# Editing a minibinder against a PaaI family thioesterase

This site on a PaaI family thioesterase from Bacillaceae poses a problem of mixed chemistry. Its strands and loops present nonpolar and aromatic side chains among charged ones, so a binder has to cover greasy surface without leaving a buried charge or polar group unpaired.

Target sequence: MEPNKRKAILQKVEQYLQEANHEEVDVLDSLVTGIMKKKDGEYETYINAITQMSSLYLENGDYEIVIPIQPVIKNVVNMAHGGITATLIDTAMGSLVSKKLPSDQAVVTSEINIHYIKPGVGDYLRCVATLLNQGKRLCVTEAKVYSDEGKIVASGSGSFVIINKNR

Starting minibinder, 64 residues: MKVEGDITEKERVNLMLMLKSGYFEKNAGSKEEADELKSIAKQLIVQYARDHLGDKSATEEDIQ

This is the structural model for those sequences.
């Protein structure tokens, strides 16, 4: 990394902070904290770090992912962006399938369908993914997203193609 | 330190999010205090998983 690029980044951050309001400062802080944690191995992907995904594998075989409703993921009407809700659903369903496969296999999304039911408002979104069918080459899943008050925000279904990592 | 307590689903989720956001590092008086608070949070999350999600094999390492 050339020193000029690093210095330019620091100058951009300084300029941004000079005029930033509270929300703008919080967004920068959350993004930098996220990529620092990604660098330390606490997140697998930058999308996970940006959204601050936390996950839990449930005993019944379902998979849960939670994210805070941060300013960085809000739309123009101050609700969780529908595309981020879709990303949450896709990640939860895909990660669930991945966890049920041998380590030399992975999944790629073939199809995803989403119904947006209620506004994504409150402190967090909680997505629970369920495996509906596991075939040799294709898995079918569903997921539901809840607000911090337990209201259903969205539902989705998807299909995932199983691939080998070794090639 | 061992910790026991019955927490709600909302409290469990908030503890998970606090671990991911760097909340304890940001708000504790020292690294040692932050590490202790994170350990307490992880134990509460694990206890919740064991008691309410039926995950008798849950450990602190299962929290991601």
């Amino acid at each position: 990394m050339e020193p000029n690029k690093r210095k330019a980044i620091l100058q951009k951050v300084e300029q941004y902070l000079q005029e930033a309001n509270h929300e703008e400062v919080d967004v920068l802080d959350s993004l930098v904290t996220g990529i620092m944690k990604k660098k330390d191995g606490e997140y697998e992907t930058y999308i996970n770090a940006i959204t601050q995904m936390s996950s839990l594998y449930l005993e019944n075989g379902d998979y849960e992912i939670v994210i805070p409703i941060q300013p960085v993921i809000k739309n123009v009407v101050n609700m969780a962006h529908g595309g981020i809700t879709a990303t949450l659903i896709d990640t939860a369903m895909g990660s669930l399938v991945s966890k049920k496969l041998p380590s030399d296999q992975a999944v790629v999304t073939s199809e995803i369908n989403i119904h947006y039911i209620k506004p994504g408002v409150g402190d967090y979104l909680r997505c629970v993914a369920t495996l509906l069918n596991q075939g040799k080459r294709l898995c079918v899943t569903e997921a539901k997203v809840y607000s911090d008050e337990g209201k259903i925000v969205a539902s989705g279904s998807g299909s995932f193609v199983i691939i080998n990592k070794n090639r | 330190m061992k910790v026991e307590g019955d927490i709600t689903e909302k409290e469990r989720v908030n503890l998970m999010l606090m671990l991911k956001s760097g909340y304890f590092e940001k708000n504790a008086g020292s690294k040692e205090e932050a590490d202790e608070l994170k350990s307490i949070a992880k134990q509460l999350i694990v206890q919740y998983a064991r008691d309410h999600l039926g995950d008798k094999s849950a450990t602190e390492e299962d929290i991601q």

Every structure and binding effect here is a computed prediction, however plausible, and none has been measured. Each mutant is built from and compared with the incumbent, the best design so far. Edits always refer to binder residues.

## K10->W and L53->K

With K10->W and L53->K, predicted binding goes down sharply. In the incumbent, K10 on helix 1 lies against target Y124 and D148 and forms a salt bridge with E149, while L53 on helix 3 only grazes the target. Tryptophan cannot keep that bridge, a possible cause, but the mutant has no reliable placement and the edits cannot be separated.

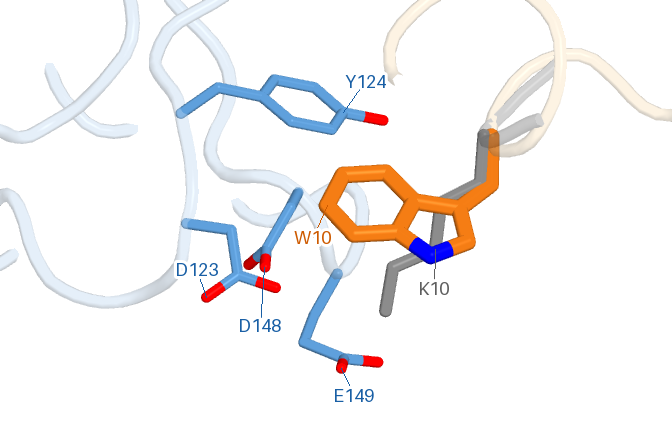
K10->W, overlaid on the earlier pose, near target D123, Y124, D148 and E149, with the old side chain gray, the new one orange and target residues blue. Each close-up shows one of several predicted models, with close polar atoms joined by dashes; the discussion ignores those that don't recur across predictions.

## N14->L, M16->L and Q64->N

Benchmarked against the incumbent, this mutant ranks far lower for predicted binding. On helix 1, N14 brushes target Y124 and M16 rests on target S54 and S55. The terminal Q64 makes a backbone hydrogen bond with that same serine, S55. Branched leucine may fit poorly where flexible methionine lay, though the mutant's position is too uncertain to tell.

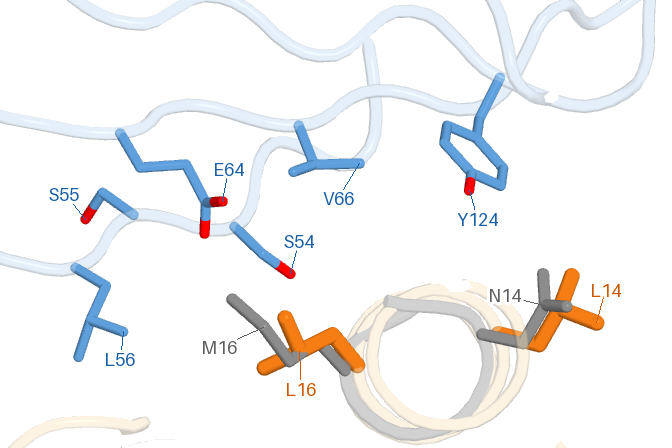
M16->L and N14->L with target S54, S55, L56, E64, V66 and Y124.

## N14->D, K20->R and L53->A

Once these edits are made, the binder is expected to grip more loosely than the incumbent. K20, on helix 1, hydrogen-bonds to target E42 and Y43 and lies against Y43, M53 and S54. Arginine keeps the bond to the E42 backbone but rearranges the rest, bonding to target K37 and M53 and leaning on Y43 and Q52.

Binder D14 still only brushes Y124, and A53 meets target L58 and E59. Binder K10 trades its earlier contacts for a salt bridge with target D123. The reshuffle may be costly, but no single edit can be blamed.

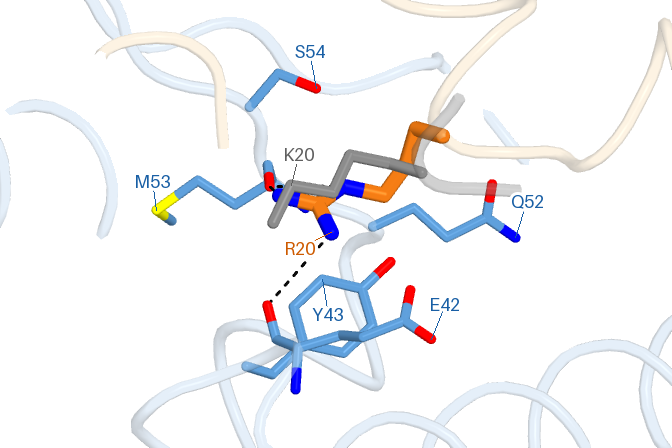
K20->R with target E42, Y43, Q52, M53 and S54.

## K10->M

Following K10->M, the modelled complex is much less stable and has no dependable geometry. Methionine is nearly as long as lysine but uncharged. This lone edit suggests that a nonpolar chain is not enough beside the target's acidic D148 and E149.

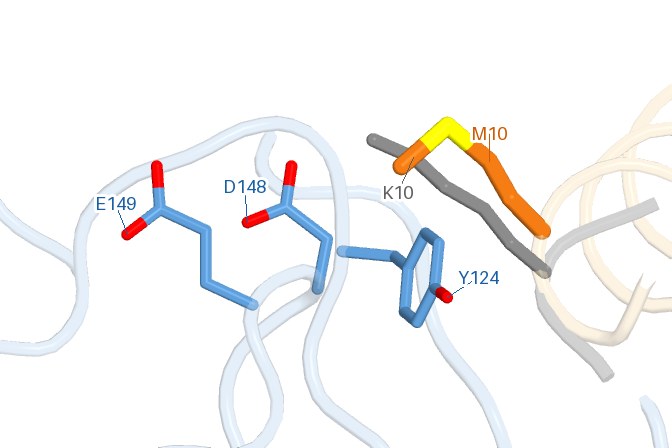
K10->M with target Y124, D148 and E149.

## L17->E and I63->Q

Judged against the incumbent, this pair confers greatly diminished predicted binding, with no clear docking position. L17 on helix 1 nestles against target V66, I67, P68 and Y124, whereas I63, in a loop, only skims target S55. Burying a carboxylate in that nonpolar patch is the likelier problem, since it must shed water without gaining a partner.

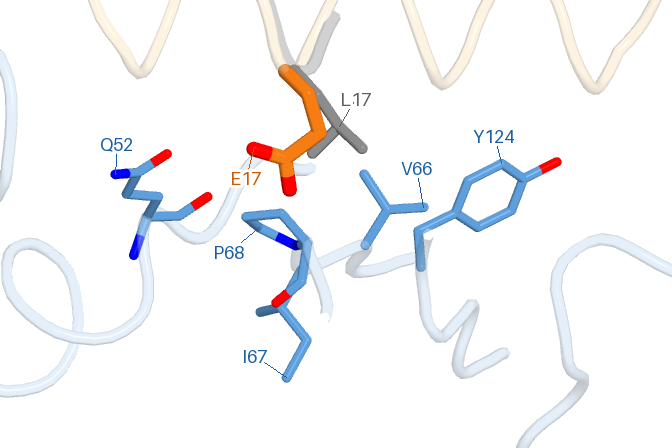
L17->E, overlaid on the earlier pose, with target Q52, V66, I67, P68 and Y124.

## R12->Y, L53->Y and D55->I

With these three edits, computed binding falls steeply. R12 on helix 1 forms a salt bridge with target E64, despite the like charge of target R126 nearby, and loop residue D55 touches target E59. Tyrosine forfeits the bridge and adds bulk at binder position 53. Either could matter, but the mutant cannot be placed reliably.

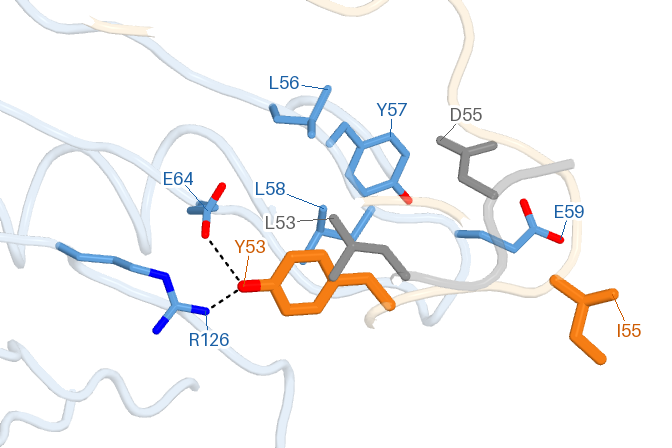
L53->Y and D55->I with target L56, Y57, L58, E59, E64 and R126.

## L17->A and K20->E

Set against the incumbent, this mutant ranks far lower for predicted binding and finds no convincing orientation. Alanine is too short to fill leucine's place on target V66 and P68. Glutamate cannot donate a side-chain hydrogen bond to the target's E42 backbone as lysine does. Either loss could account for the result.

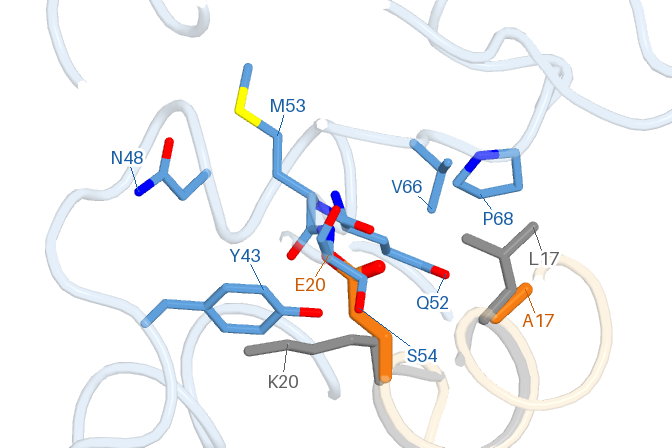
K20->E and L17->A, overlaid on the earlier pose, with target Y43, N48, Q52, M53, S54, V66 and P68.

## R12->Y, L53->Y and Q64->N

With these edits in place, the binder should, by prediction, hold more loosely than the incumbent. Its placement is again doubtful. Asparagine could in principle keep the backbone bond to target S55, so suspicion falls on the two tyrosines, shared with an earlier weaker mutant. Neither is tested alone.

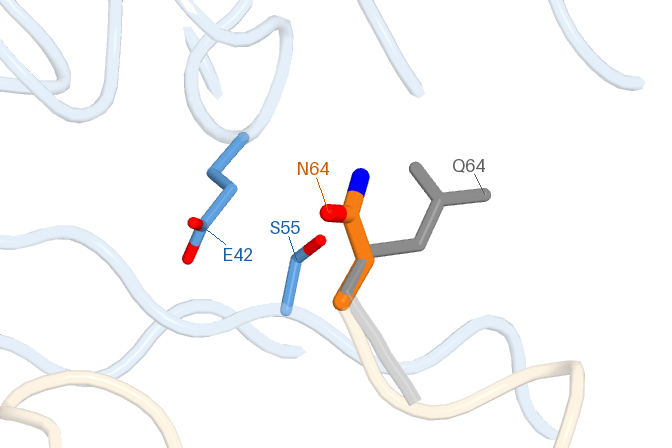
Q64->N with target E42 and S55.

## V13->S

Following V13->S, the computed complex is far less stable, with no well-defined arrangement. V13 sits one helical turn from binder L17 and also presses on target V66 and Y124. Smaller, polar serine probably leaves that surface poorly covered. As the only edit, it marks this valine as important.

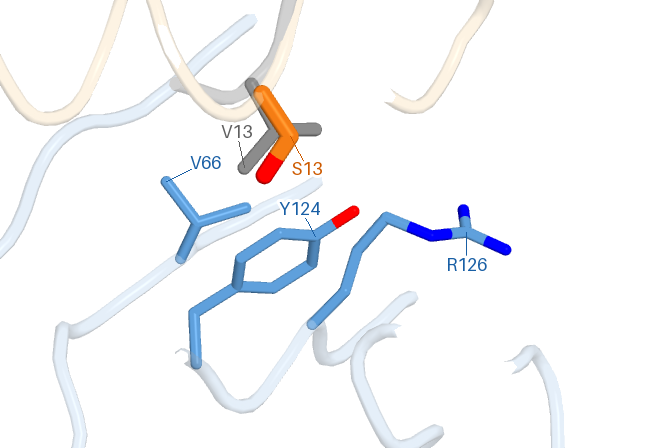
V13->S, overlaid on the earlier pose, with target V66, Y124 and R126.

## E9->Y

Relative to the incumbent, E9->Y confers essentially no change in predicted binding. E9 on helix 1 lies against target R126 and forms a salt bridge with it. Tyrosine keeps the packing and substitutes a hydrogen bond.

Binder K10 loses its contacts, while binder R12, L19 and K20 gain ones with target L56, K37 and Q52, respectively. The changes may offset each other, so K10's particular contacts seem replaceable even where its lysine is valuable. The incumbent stays.

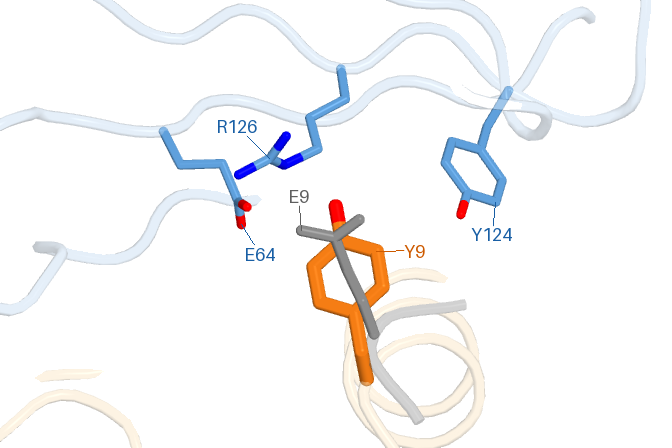
E9->Y with target E64, Y124 and R126.

## K10->V, L53->A and G54->K

Here predicted binding drops heavily, and the docking is unresolved. Valine removes the charge that paired with target E149, consistent with the K10->M result. Binder L53 and the loop residue G54 have only glancing contacts, though replacing glycine could also strain the loop.

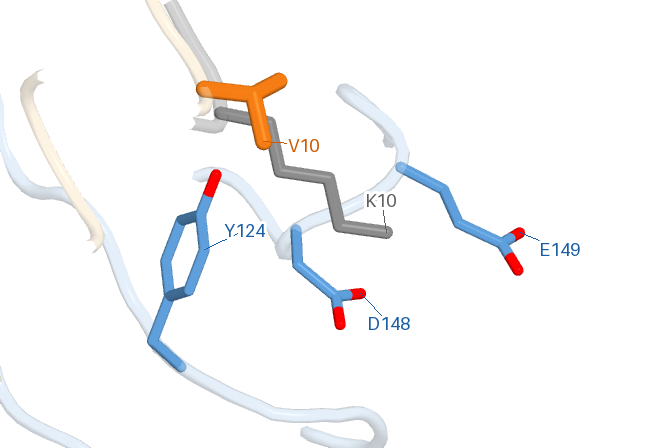
K10->V with target Y124, D148 and E149.

## S21->K

Benchmarked against the incumbent, S21->K ranks lower for predicted binding. Both serine and lysine at this helix 1 position make only faint contact with target T33, K37 and Q52. The contacts do not explain the decline, although repulsion from K37 is conceivable.

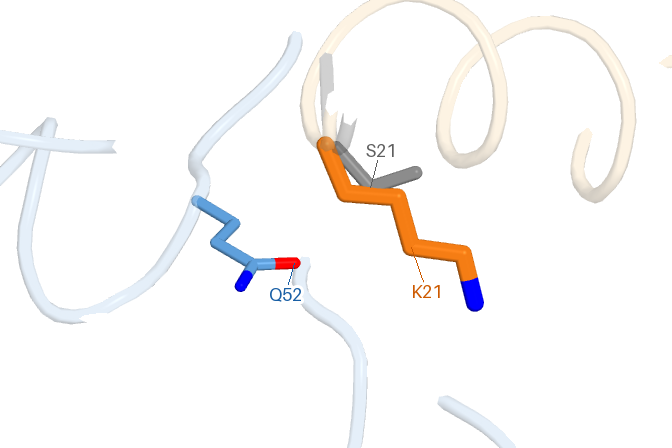
S21->K with target Q52.

## M16->Q, L53->R and Q64->F

Once these edits are made, the binder is predicted to grip more tightly than the incumbent. Q16 replaces methionine's packing with a hydrogen bond to target S54. R53 settles against target L58 and E59, which leucine only grazed, bringing positive charge near an acid. F64 keeps the backbone bond to target S55 and adds another through its own backbone.

Binder R12 also gains contact with target L56. Better polar pairing may explain the gain, but the credit is shared. All three edits carry forward.

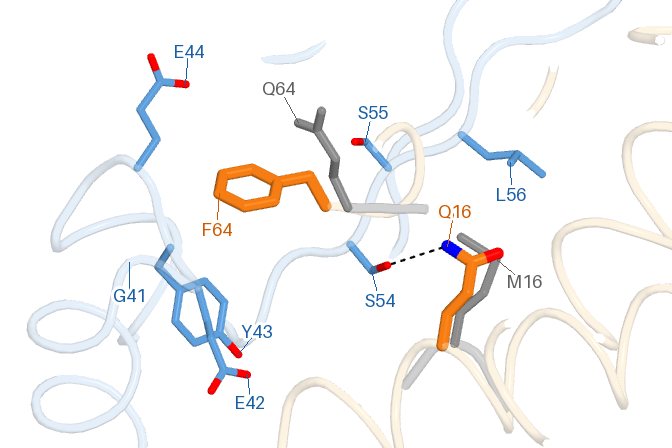
M16->Q and Q64->F with target G41, E42, Y43, E44, S54, S55 and L56.

## A49->V and H52->L

Following these two helix 3 edits, the modelled complex is more stable. H52 has no lasting contact, whereas leucine rests on target L58 and E59. V49, like alanine, only skims target L56, but also brushes Y57. Binder Q16 and I45 now meet L56 too. Fuller nonpolar coverage of this strand is a reasonable explanation, and both edits join the incumbent.

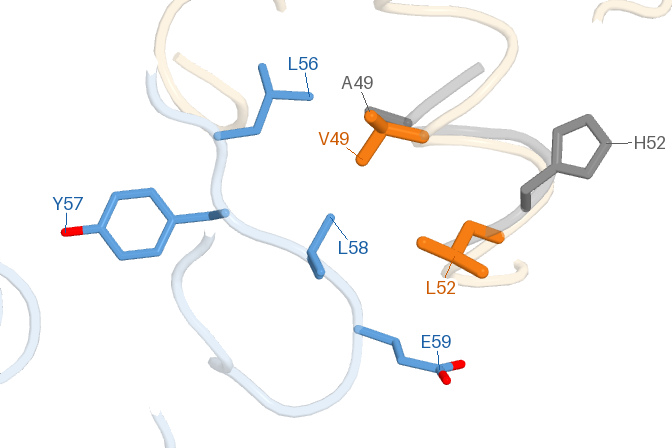
H52->L and A49->V with target L56, Y57, L58 and E59.

## S57->K

Judged against the incumbent, S57->K confers no appreciable change in predicted binding. Neither side chain at this loop position holds onto the target. Binder K20 loses contact with target Q52, and binder R53 loses a hydrogen bond to the target's L58 backbone, at no evident cost. The edit is not kept.

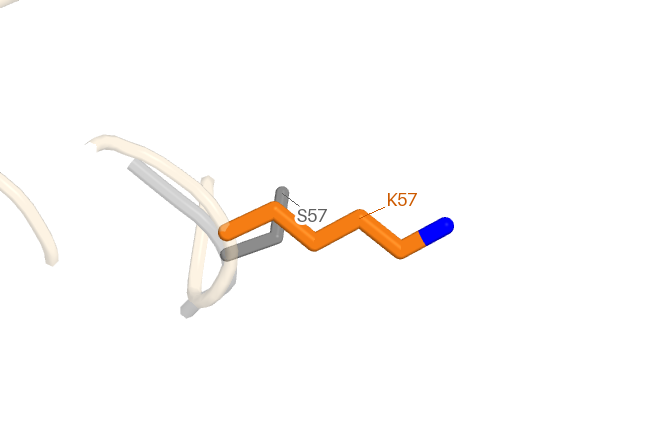
S57->K, with no target residue close enough to draw.

## D62->N

With D62->N, predicted binding goes up. This loop residue just brushes target Y57 before and after, so its own contacts do not explain the gain. Elsewhere, binder V49 and I63 close onto target L56, and the backbone of binder L19 bonds to target K37, while K20 leaves Q52. Removing the charge may let the binder's tail settle differently. The edit is kept.

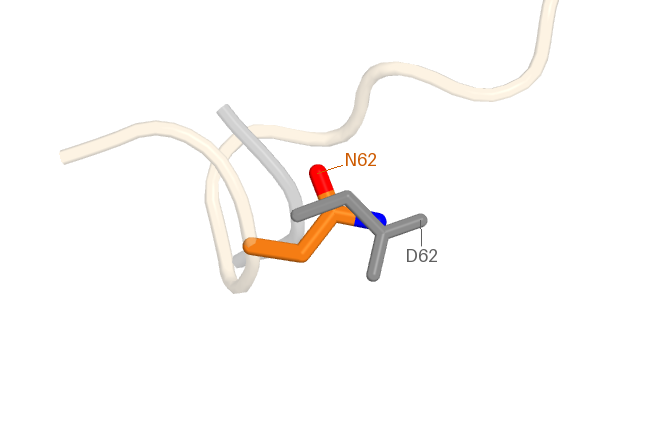
D62->N, with no target residue close enough to draw.

## The resulting design

The best design carries M16->Q, A49->V, H52->L, L53->R, D62->N and Q64->F. Its predicted binding is far better than that of the starting design, and its interface is modelled with confidence.

Final sequence: MKVEGDITEKERVNLQLMLKSGYFEKNAGSKEEADELKSIAKQLIVQYVRDLRGDKSATEENIF

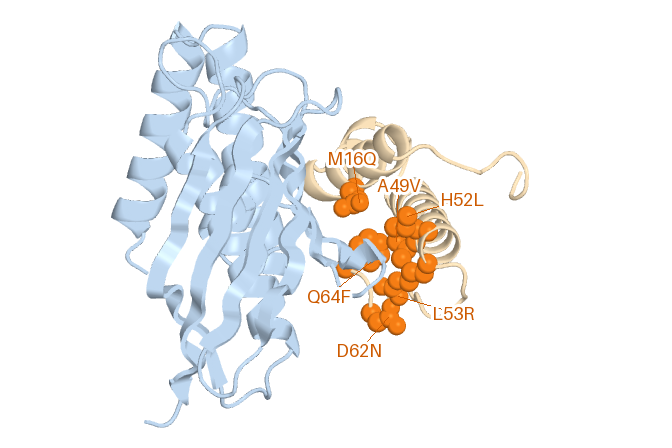
The whole final complex, with the target pale blue, the binder pale orange and side chains that differ from the start as orange spheres.

## What this target wants from a binder

The predictions favor a nonpolar center on helix 1, with V13 and L17 covering the target's V66, P68 and Y124. Around it they favor retaining binder K10 for target D148 and E149, R12 for target E64, and K20 for the target's E42 backbone. Binder E25 and K26 add salt bridges to target K37 and D29, though neither is tested. Position 9 accepts glutamate or tyrosine against target R126.

They also favor covering the target strand from S54 to E59. Binder Q16 and R53 supply hydrogen bonds, I45, V49, I63 and F64 gather on target L56, and binder L52 lies on L58. Neutral asparagine is preferred to aspartate at binder position 62.

The predictions argue against nonpolar replacements for K10, small or polar residues at binder positions 13 and 17, and lysine at 21. Evidence is firmest for positions 10, 13, 21 and 62, where single edits shift the outcome; the cases for 12, 17 and 20 rest on combined edits.